User: The target is a DUF3168 domain-containing protein from Delftia.

Target sequence: MAQHMQQQILAAWRVDLVLAATLAGDSVRVEGRNAYPVSALPAIDISAADEGIEPLSGGRGGLATLHREFLVDVTSIATGEQAREQAMELHAQIEERMGPAAGGVLHGLLIAPPRLRGIRGQWDDAATQPIYIVRGMWLCRYLTAEGAPRGPASHP

Starting nanobody: EVQLVESGGGLVQPGGSLTLSCAASGSSISNYLLAWYRQAPGKKRELVAGITIFGSAGYMDSVKGRFTISRDNAKNSVYLQMNSLRAEDTAVYYCTAERYSVGSGSSDDYWGQGTLVTVSS

A model of the two together, with the target as the first chain:
């Protein structure tokens, strides 16, 4: 049985960002629970945030098509003397690759290209090394049939 | 548990074509993201192409327009059509079936043994 569309979207983000050959290379993970070891930096972490859901057609006795606005945090992480510069460069590469002109496994799951909604950069105060993080918040819009969260609504 | 076996590799001239096949057994691949990786001698393994359970495909830049990944769930198989082959495409090619698992790493990440593609003039 297929996983929930959110899990499929997160996995697709990872595939596309590895294929992009960014500064992170294949140091790209979904919802890591532990800090990256310094040797794996620069790296990308991909995590789910909130999802808003709105029915597009909701009749009595009929199942709606649900429009889902899924927010995904894509975090660039870097260390060293140029940690902020490297994290910002990594974010720029993500923005260029995931923009509306690119095709990829993610874009086929969405009804429109993912859209960057905000970024926030900060030093990681809890780290013993100089680590800078740039968190990009991306809107991923997709459709499902009501009660059927494992597949896109445009499929039979 | 999924077992994957690649076939279709061989020697081909530059500009030629090959189709790689990957047959799965043990369980259906219909709920797995499928991918092809390659590793050339002395180089790091790299992801070449991936395809979701619904058929959305993505490719590394150097193979876009030349390679096509496809899946046939009824035959429990994944394919890589390779056209306009170049010397730089010489590598051992591996197919994979993966399924995302939150927080634990992937116990559903299965790999084939690989098939060698040599592009030589």
């Amino acid at each position: 049985m297929a996983q929930h569309m959110q899990q499929q979207i997160l996995a697709a983000w990872r595939v596309d960002l590895v294929l992009a050959a960014t500064l992170a290379g294949d140091s790209v993970r979904v919802e890591g629970r532990n800090a990256y070891p310094v040797s794996a930096l620069p790296a990308i972490d991909i995590s789910a945030a909130d999802e808003g859901i709105e029915p597009l057609s909701g009749g009595r006795g009929g199942l709606a098509t649900l429009h889902r606005e899924f927010l995904v945090d894509v975090t660039s992480i870097a260390t060293g003397e140029q940690a902020r510069e490297q994290a910002m460069e990594l974010h720029a590469q993500i923005e260029e690759r995931m923009g509306p002109a690119a095709g990829g496994v993610l874009h086929g799951l969405l009804i429109a290209p993912p859209r960057l909604r905000g970024i926030r950069g900060q030093w990681d105060d809890a780290a013993t090394q100089p680590i800078y993080i740039v968190r990009g918040m991306w809107l991923c819009r997709y459709l499902t049939a009501e009660g059927a969260p494992r597949g896109p609504a445009s499929h039979p | 548990e999924v077992q994957l076996v690649e076939s279709g590799g061989g020697l081909v001239q530059p500009g030629g074509s090959l189709t790689l096949s990957c047959a799965a057994s043990g369980s259906s691949i219909s709920n797995y993201l499928l991918a092809w990786y390659r590793q050339a001698p002395g180089k790091k393994r790299e992801l070449v192409a991936g395809i979701t359970i619904f058929g959305s495909a993505g490719y590394m830049d150097s193979v876009k327009g030349r390679f096509t990944i496809s899946r046939d769930n009824a035959k429990n198989s994944v394919y890589l059509q390779m056209n306009s082959l170049r010397a730089e495409d010489t590598a051992v090619y591996y197919c994979t079936a993966e399924r995302y698992s939150v927080g634990s790493g992937s116990s559903d990440d299965y790999w084939g043994q690989g098939t060698l593609v040599t592009v030589s003039s």

All structures and outcomes here are model predictions, not experimental findings. What consequence do you predict N31D has for target engagement?

Advisor: Probably no change in engagement. In the binder's CDR1, Asn31 rests against the target's Met1 and Ala2 and hydrogen-bonds to the Ala2 backbone. Asp31 contacts Met1 and bonds to that backbone instead, apparently an even trade. The starting design remains the running best.

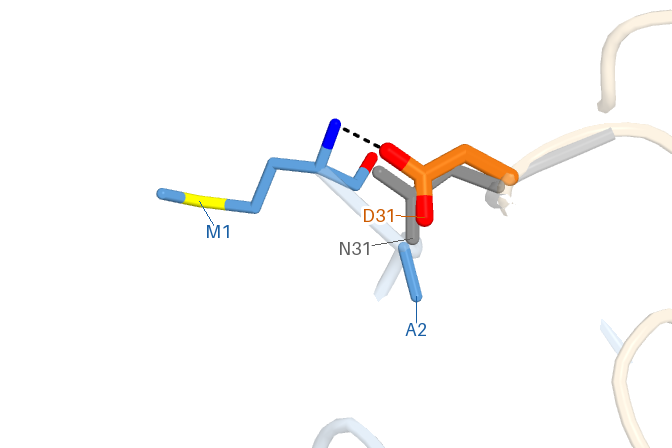
N31D beside target Met1 and Ala2, with the old side chain gray, the new one orange and target residues blue. Here and below, any dashes link polar atoms that lie close in one sampled model; a bond that most other predictions lack is treated as absent in the text.

User: What is your verdict on I51R/F54L: a help, a hindrance or neither for binding?

Advisor: A large predicted hindrance, so the candidate is dropped. In the binder's CDR2, Ile51 has no stable target contact, while Phe54 lies against the target's Gly151 and Pro152. The candidate cannot be placed reliably, so its new contacts are unknown. Losing the ring against proline or introducing a long, charged side chain could be responsible.

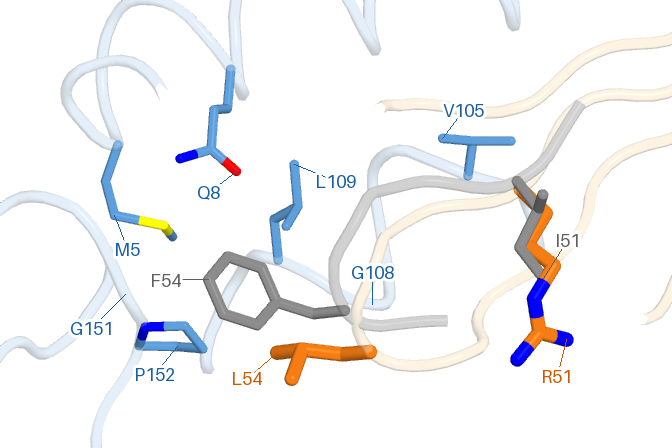
I51R/F54L, with target residues including Val105, Leu109, Gly151 and Pro152.

User: Is the nanobody a worse binder after R99K than the running best?

Advisor: No, it is predicted to bind about the same. Arg99 in the binder's CDR3 hydrogen-bonds to the target's Met1 backbone and leans on Gln3. Lysine keeps the charge but only grazes Gln3, and the binder's Tyr100 loses its backbone hydrogen bond to that residue. These contacts seem dispensable here, though with nothing gained, Arg99 stays.

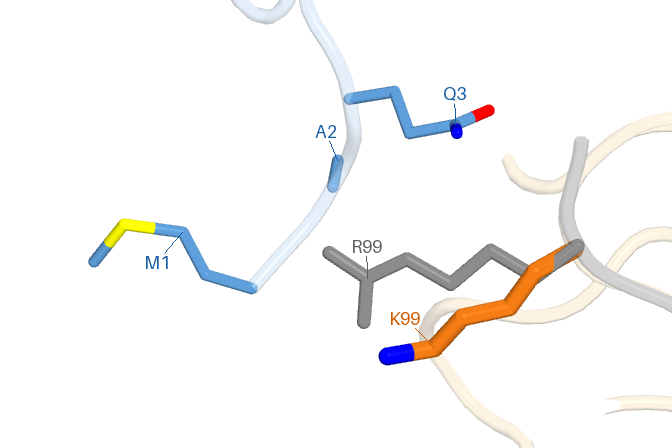
R99K beside target Met1, Ala2 and Gln3.

User: Does A57L/R99I strengthen or weaken the complex?

Advisor: It weakens the modelled complex greatly, and neither swap is kept. The binder's Ala57 just brushes the target loop at Gly104 and Val105, where leucine may not fit. Isoleucine also removes the charge and polar tip of the binder's Arg99. No dependable binding arrangement emerges, and either swap could be at fault.

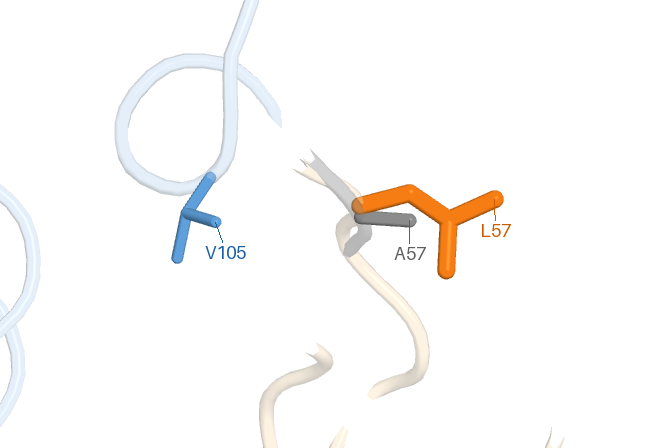
A57L beside target Val105.

User: What should I53Y/S56Q do to target engagement?

Advisor: Much weaker engagement is expected, so the running best stands. The binder's Ile53 touches target Ala2, and its Ser56 hydrogen-bonds to the target backbone at Gly104, Val105 and Gly108. Glutamine may be too long for that niche, or tyrosine too bulky near Ala2, but the candidate's placement is too uncertain to tell.

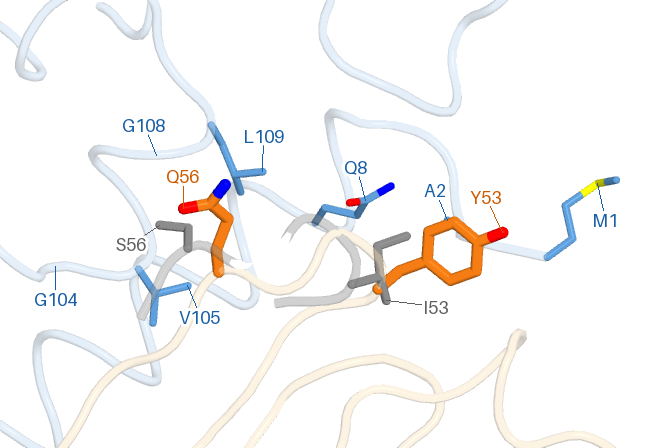
I53Y/S56Q, with target residues including Ala2, Gly104, Val105 and Gly108.

User: Would you call I51V/Y59T a help, a hindrance or neither?

Advisor: A hindrance to predicted binding, and it is set aside. The binder's Ile51 makes no lasting contact, and its Tyr59 bonds to target Arg97 through the backbone, which threonine could also offer. With no trustworthy new structure, the contacts do not explain the loss.

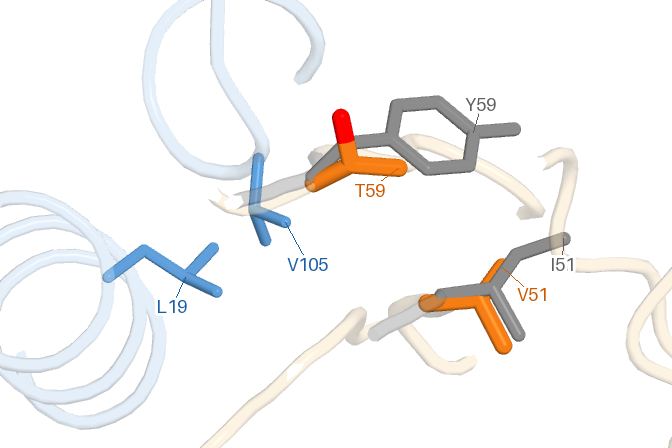
I51V/Y59T with target Leu19 and Val105.

User: Does A57T/Y100W leave a worse binder than the running best?

Advisor: Yes, it is computed to bind far worse and is discarded. The binder's Tyr100 sits against target Ala11 and Val30, with its backbone bonded to Gln3. Tryptophan might overfill that site, or the binder's branched Thr57 might crowd target Val105. The candidate has no clear docking position to settle the matter.

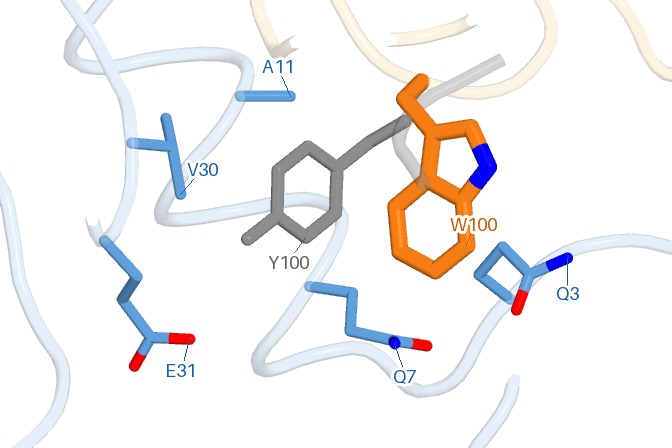
Y100W among target Gln3, Gln7, Ala11, Val30 and Glu31.

User: Is the complex stronger or weaker with T52N?

Advisor: Stronger, by prediction, and this candidate becomes the running best. The binder's Thr52 rests on target Val105. Asn52 keeps that contact and adds a hydrogen bond to the Val105 backbone, plausibly because its amide reaches farther than threonine's hydroxyl. The gain comes even though the binder's Ser56 gives up its own bond to Val105 and its packing against target Gly108.

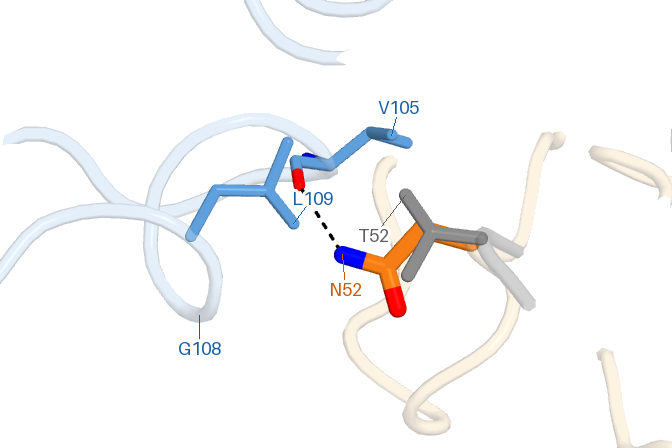
T52N beside target Val105, Gly108 and Leu109.

User: With Asn52 in place, how do you expect L33F/I53R to affect engagement?

Advisor: Probably weaker engagement, so only T52N carries forward. The binder's Phe33 keeps leucine's contact with target Val15 and also reaches Val105. Its Ile53 only skims target Ala2 and Gln8 in the running best, whereas Arg53 presses on Ala2 and bonds to the target's Arg150 backbone.

However, the binder shifts. Its Lys44 gains a salt bridge to target Asp26, but its Asn31 leaves target Ala2, its Leu47 leaves target Val18, and its Asn52 loses the bond to Val105. The new contacts seem to cost more than they bring.

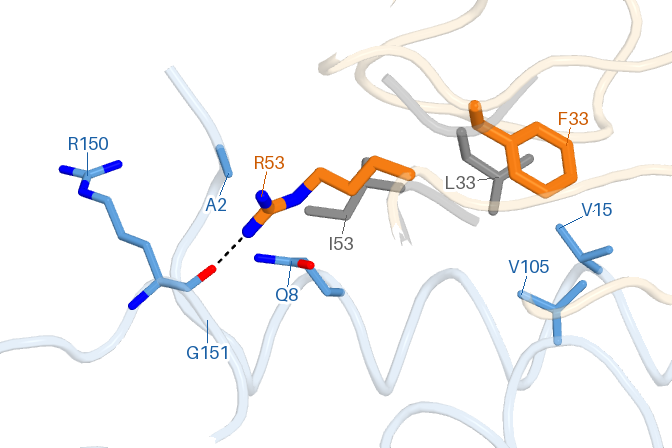
L33F/I53R, with target residues including Ala2, Val15, Val105 and Arg150.

User: Does G103K help binding, hinder it or do neither?

Advisor: Neither, according to the prediction, so glycine stays. The binder's Gly103 makes a backbone-to-backbone hydrogen bond with target Val30, while Lys103 holds no consistent contact. Elsewhere, the binder's Lys44 and Glu98 gain salt bridges to target Asp26 and Arg14, and its Ser56 bonds to the target's His107 backbone. Its Asp61 loses the bridge to target Arg97. The gains and losses may simply cancel.

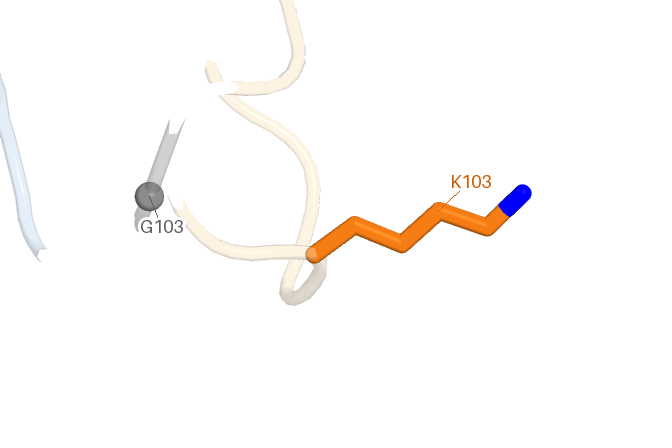
G103K, with the old binder laid onto the new pose and no target residue near enough to draw.

User: Is a candidate with G58Y a worse binder than the running best?

Advisor: Yes, its predicted binding is far worse, and Gly58 is retained. This binder glycine lightly touches target Leu19, Gly104 and Val105, and with tyrosine there the complex has no well-defined arrangement. Probably the ring has no room, although CDR2 may also need glycine's backbone freedom.

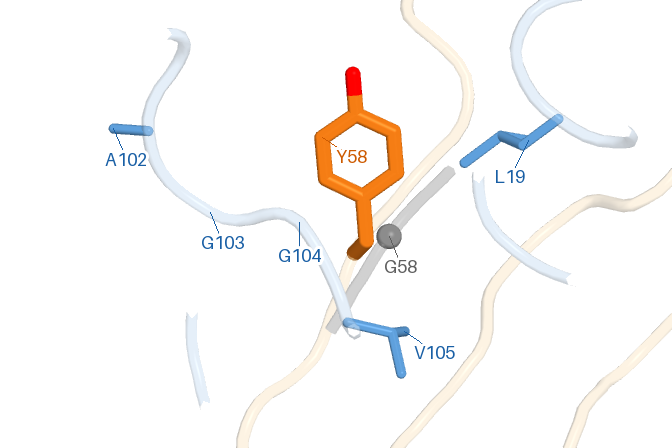
G58Y beside target Leu19 and the stretch from Ala102 to Val105.

User: Would N52R/Y100N strengthen or weaken the complex?

Advisor: It is expected to weaken it severely, so both swaps are left behind. Arginine replaces the compact binder amide that bonds to target Val105. Asparagine removes the binder ring that lies against target Gln3 and Ala11 in the running best. Both sites could suffer, but no credible new structure shows how.

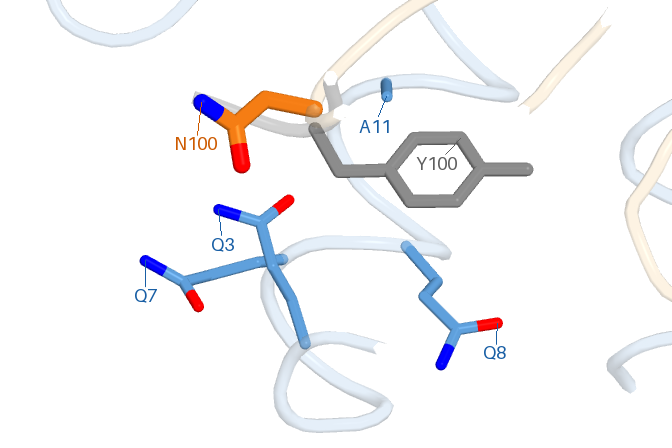
Y100N laid onto the earlier design's pose, with target Gln3, Gln7, Gln8 and Ala11.

User: What is your forecast for engagement with N52D?

Advisor: Probably far weaker engagement, so the binder keeps Asn52. Aspartate is almost the same shape as asparagine, but it is negatively charged and cannot donate a side-chain hydrogen bond. Its contacts cannot be assigned with confidence, yet the result suggests that the target's Val105 backbone offers a carbonyl, which would suit an amide and repel a carboxylate.

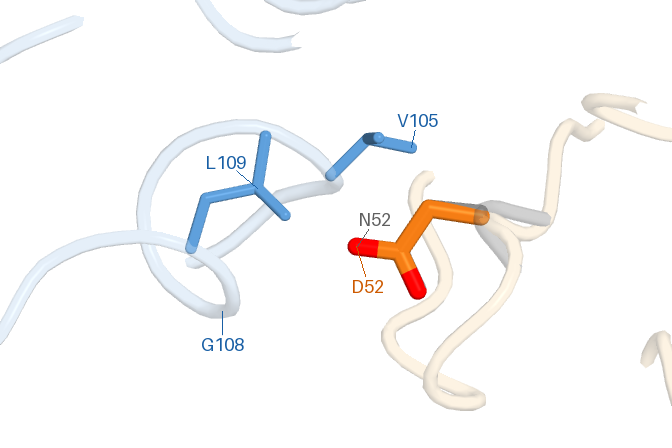
N52D beside target Val105, Gly108 and Leu109.

User: And your verdict on S106G/S107R: help, hindrance or neither?

Advisor: A large help to predicted binding, making this the running best. Neither of these binder CDR3 positions has a steady hold on the target, before or after. The changes appear elsewhere: the binder's Glu98 forms a salt bridge with target Arg14, and its Arg99 bonds to the target's Met1 backbone and lies against Gln3.

These contacts are present in the starting design but missing with T52N alone. The swaps may favor a CDR3 shape that restores them, though their individual roles are unresolved.

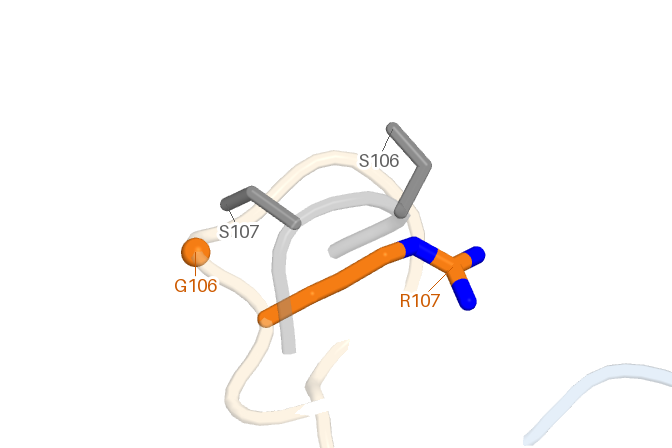
S106G/S107R, with the old binder laid onto the new pose and no target residue within drawing range.

User: Does F54T/Y100L bind worse than that running best?

Advisor: No, its computed binding is about the same, and the swaps are not adopted. The binder's Phe54 now contacts target Leu109 and Pro152. Thr54 keeps Pro152 and adds a hydrogen bond to the target's Gly108 backbone.

The binder's Tyr100 nestles among target Gln7, Leu10, Val30 and Glu31, hydrogen-bonding to Glu31. Leu100 loses that bond but keeps the backbone bond to target Gln3 and fits against Gln7, Ala11 and Val30. In this combination, neither aromatic ring appears essential.

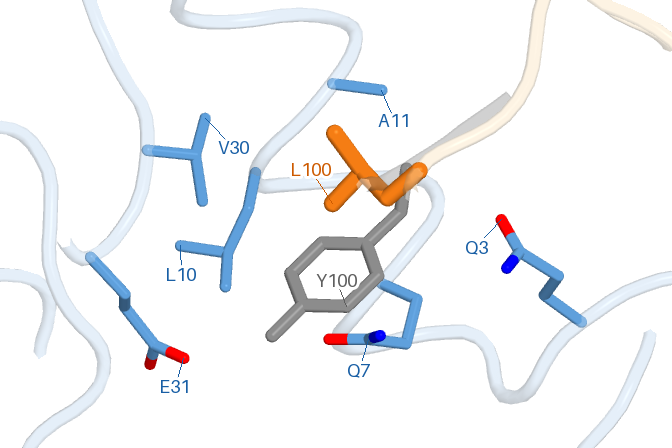
Y100L among target Gln3, Gln7, Leu10, Ala11, Val30 and Glu31.

User: Which design is best overall, and what does this target want from a binder?

Advisor: The best carries T52N/S106G/S107R. It is predicted to bind far better than the starting design, with a confidently modelled interface.

Final sequence: EVQLVESGGGLVQPGGSLTLSCAASGSSISNYLLAWYRQAPGKKRELVAGINIFGSAGYMDSVKGRFTISRDNAKNSVYLQMNSLRAEDTAVYYCTAERYSVGSGGRDDYWGQGTLVTVSS

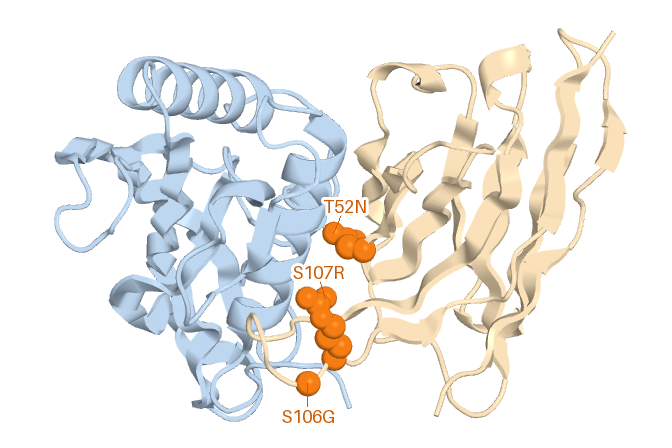
The whole final complex, with the target pale blue, the binder pale orange and side chains that differ from the start as orange spheres.

The predictions favor a binder that covers the target's helical Val15, Val18 and Leu19 with hydrophobic side chains, here Leu33 and Leu47. The binder's acidic Asp61 and Glu98 pair with target Arg97 and Arg14, while its Asn31 and Arg99 meet the start of the target chain and tolerate conservative swaps.

Against target Val105, the predictions favor a compact, neutral hydrogen-bond donor at binder position 52, with glycine kept at 58. Binder positions 54 and 100 supply packing against target Pro152 and Val30 respectively, either as phenylalanine and tyrosine or as threonine and leucine. The binder's Gly106 and Arg107 are favored as a pair, apparently acting indirectly.

The clearest things to avoid in the binder are aspartate at 52 and a bulky ring at 58. Larger side chains at 56 and 57 and replacements for Ile51 also look risky, although that evidence comes only from paired swaps.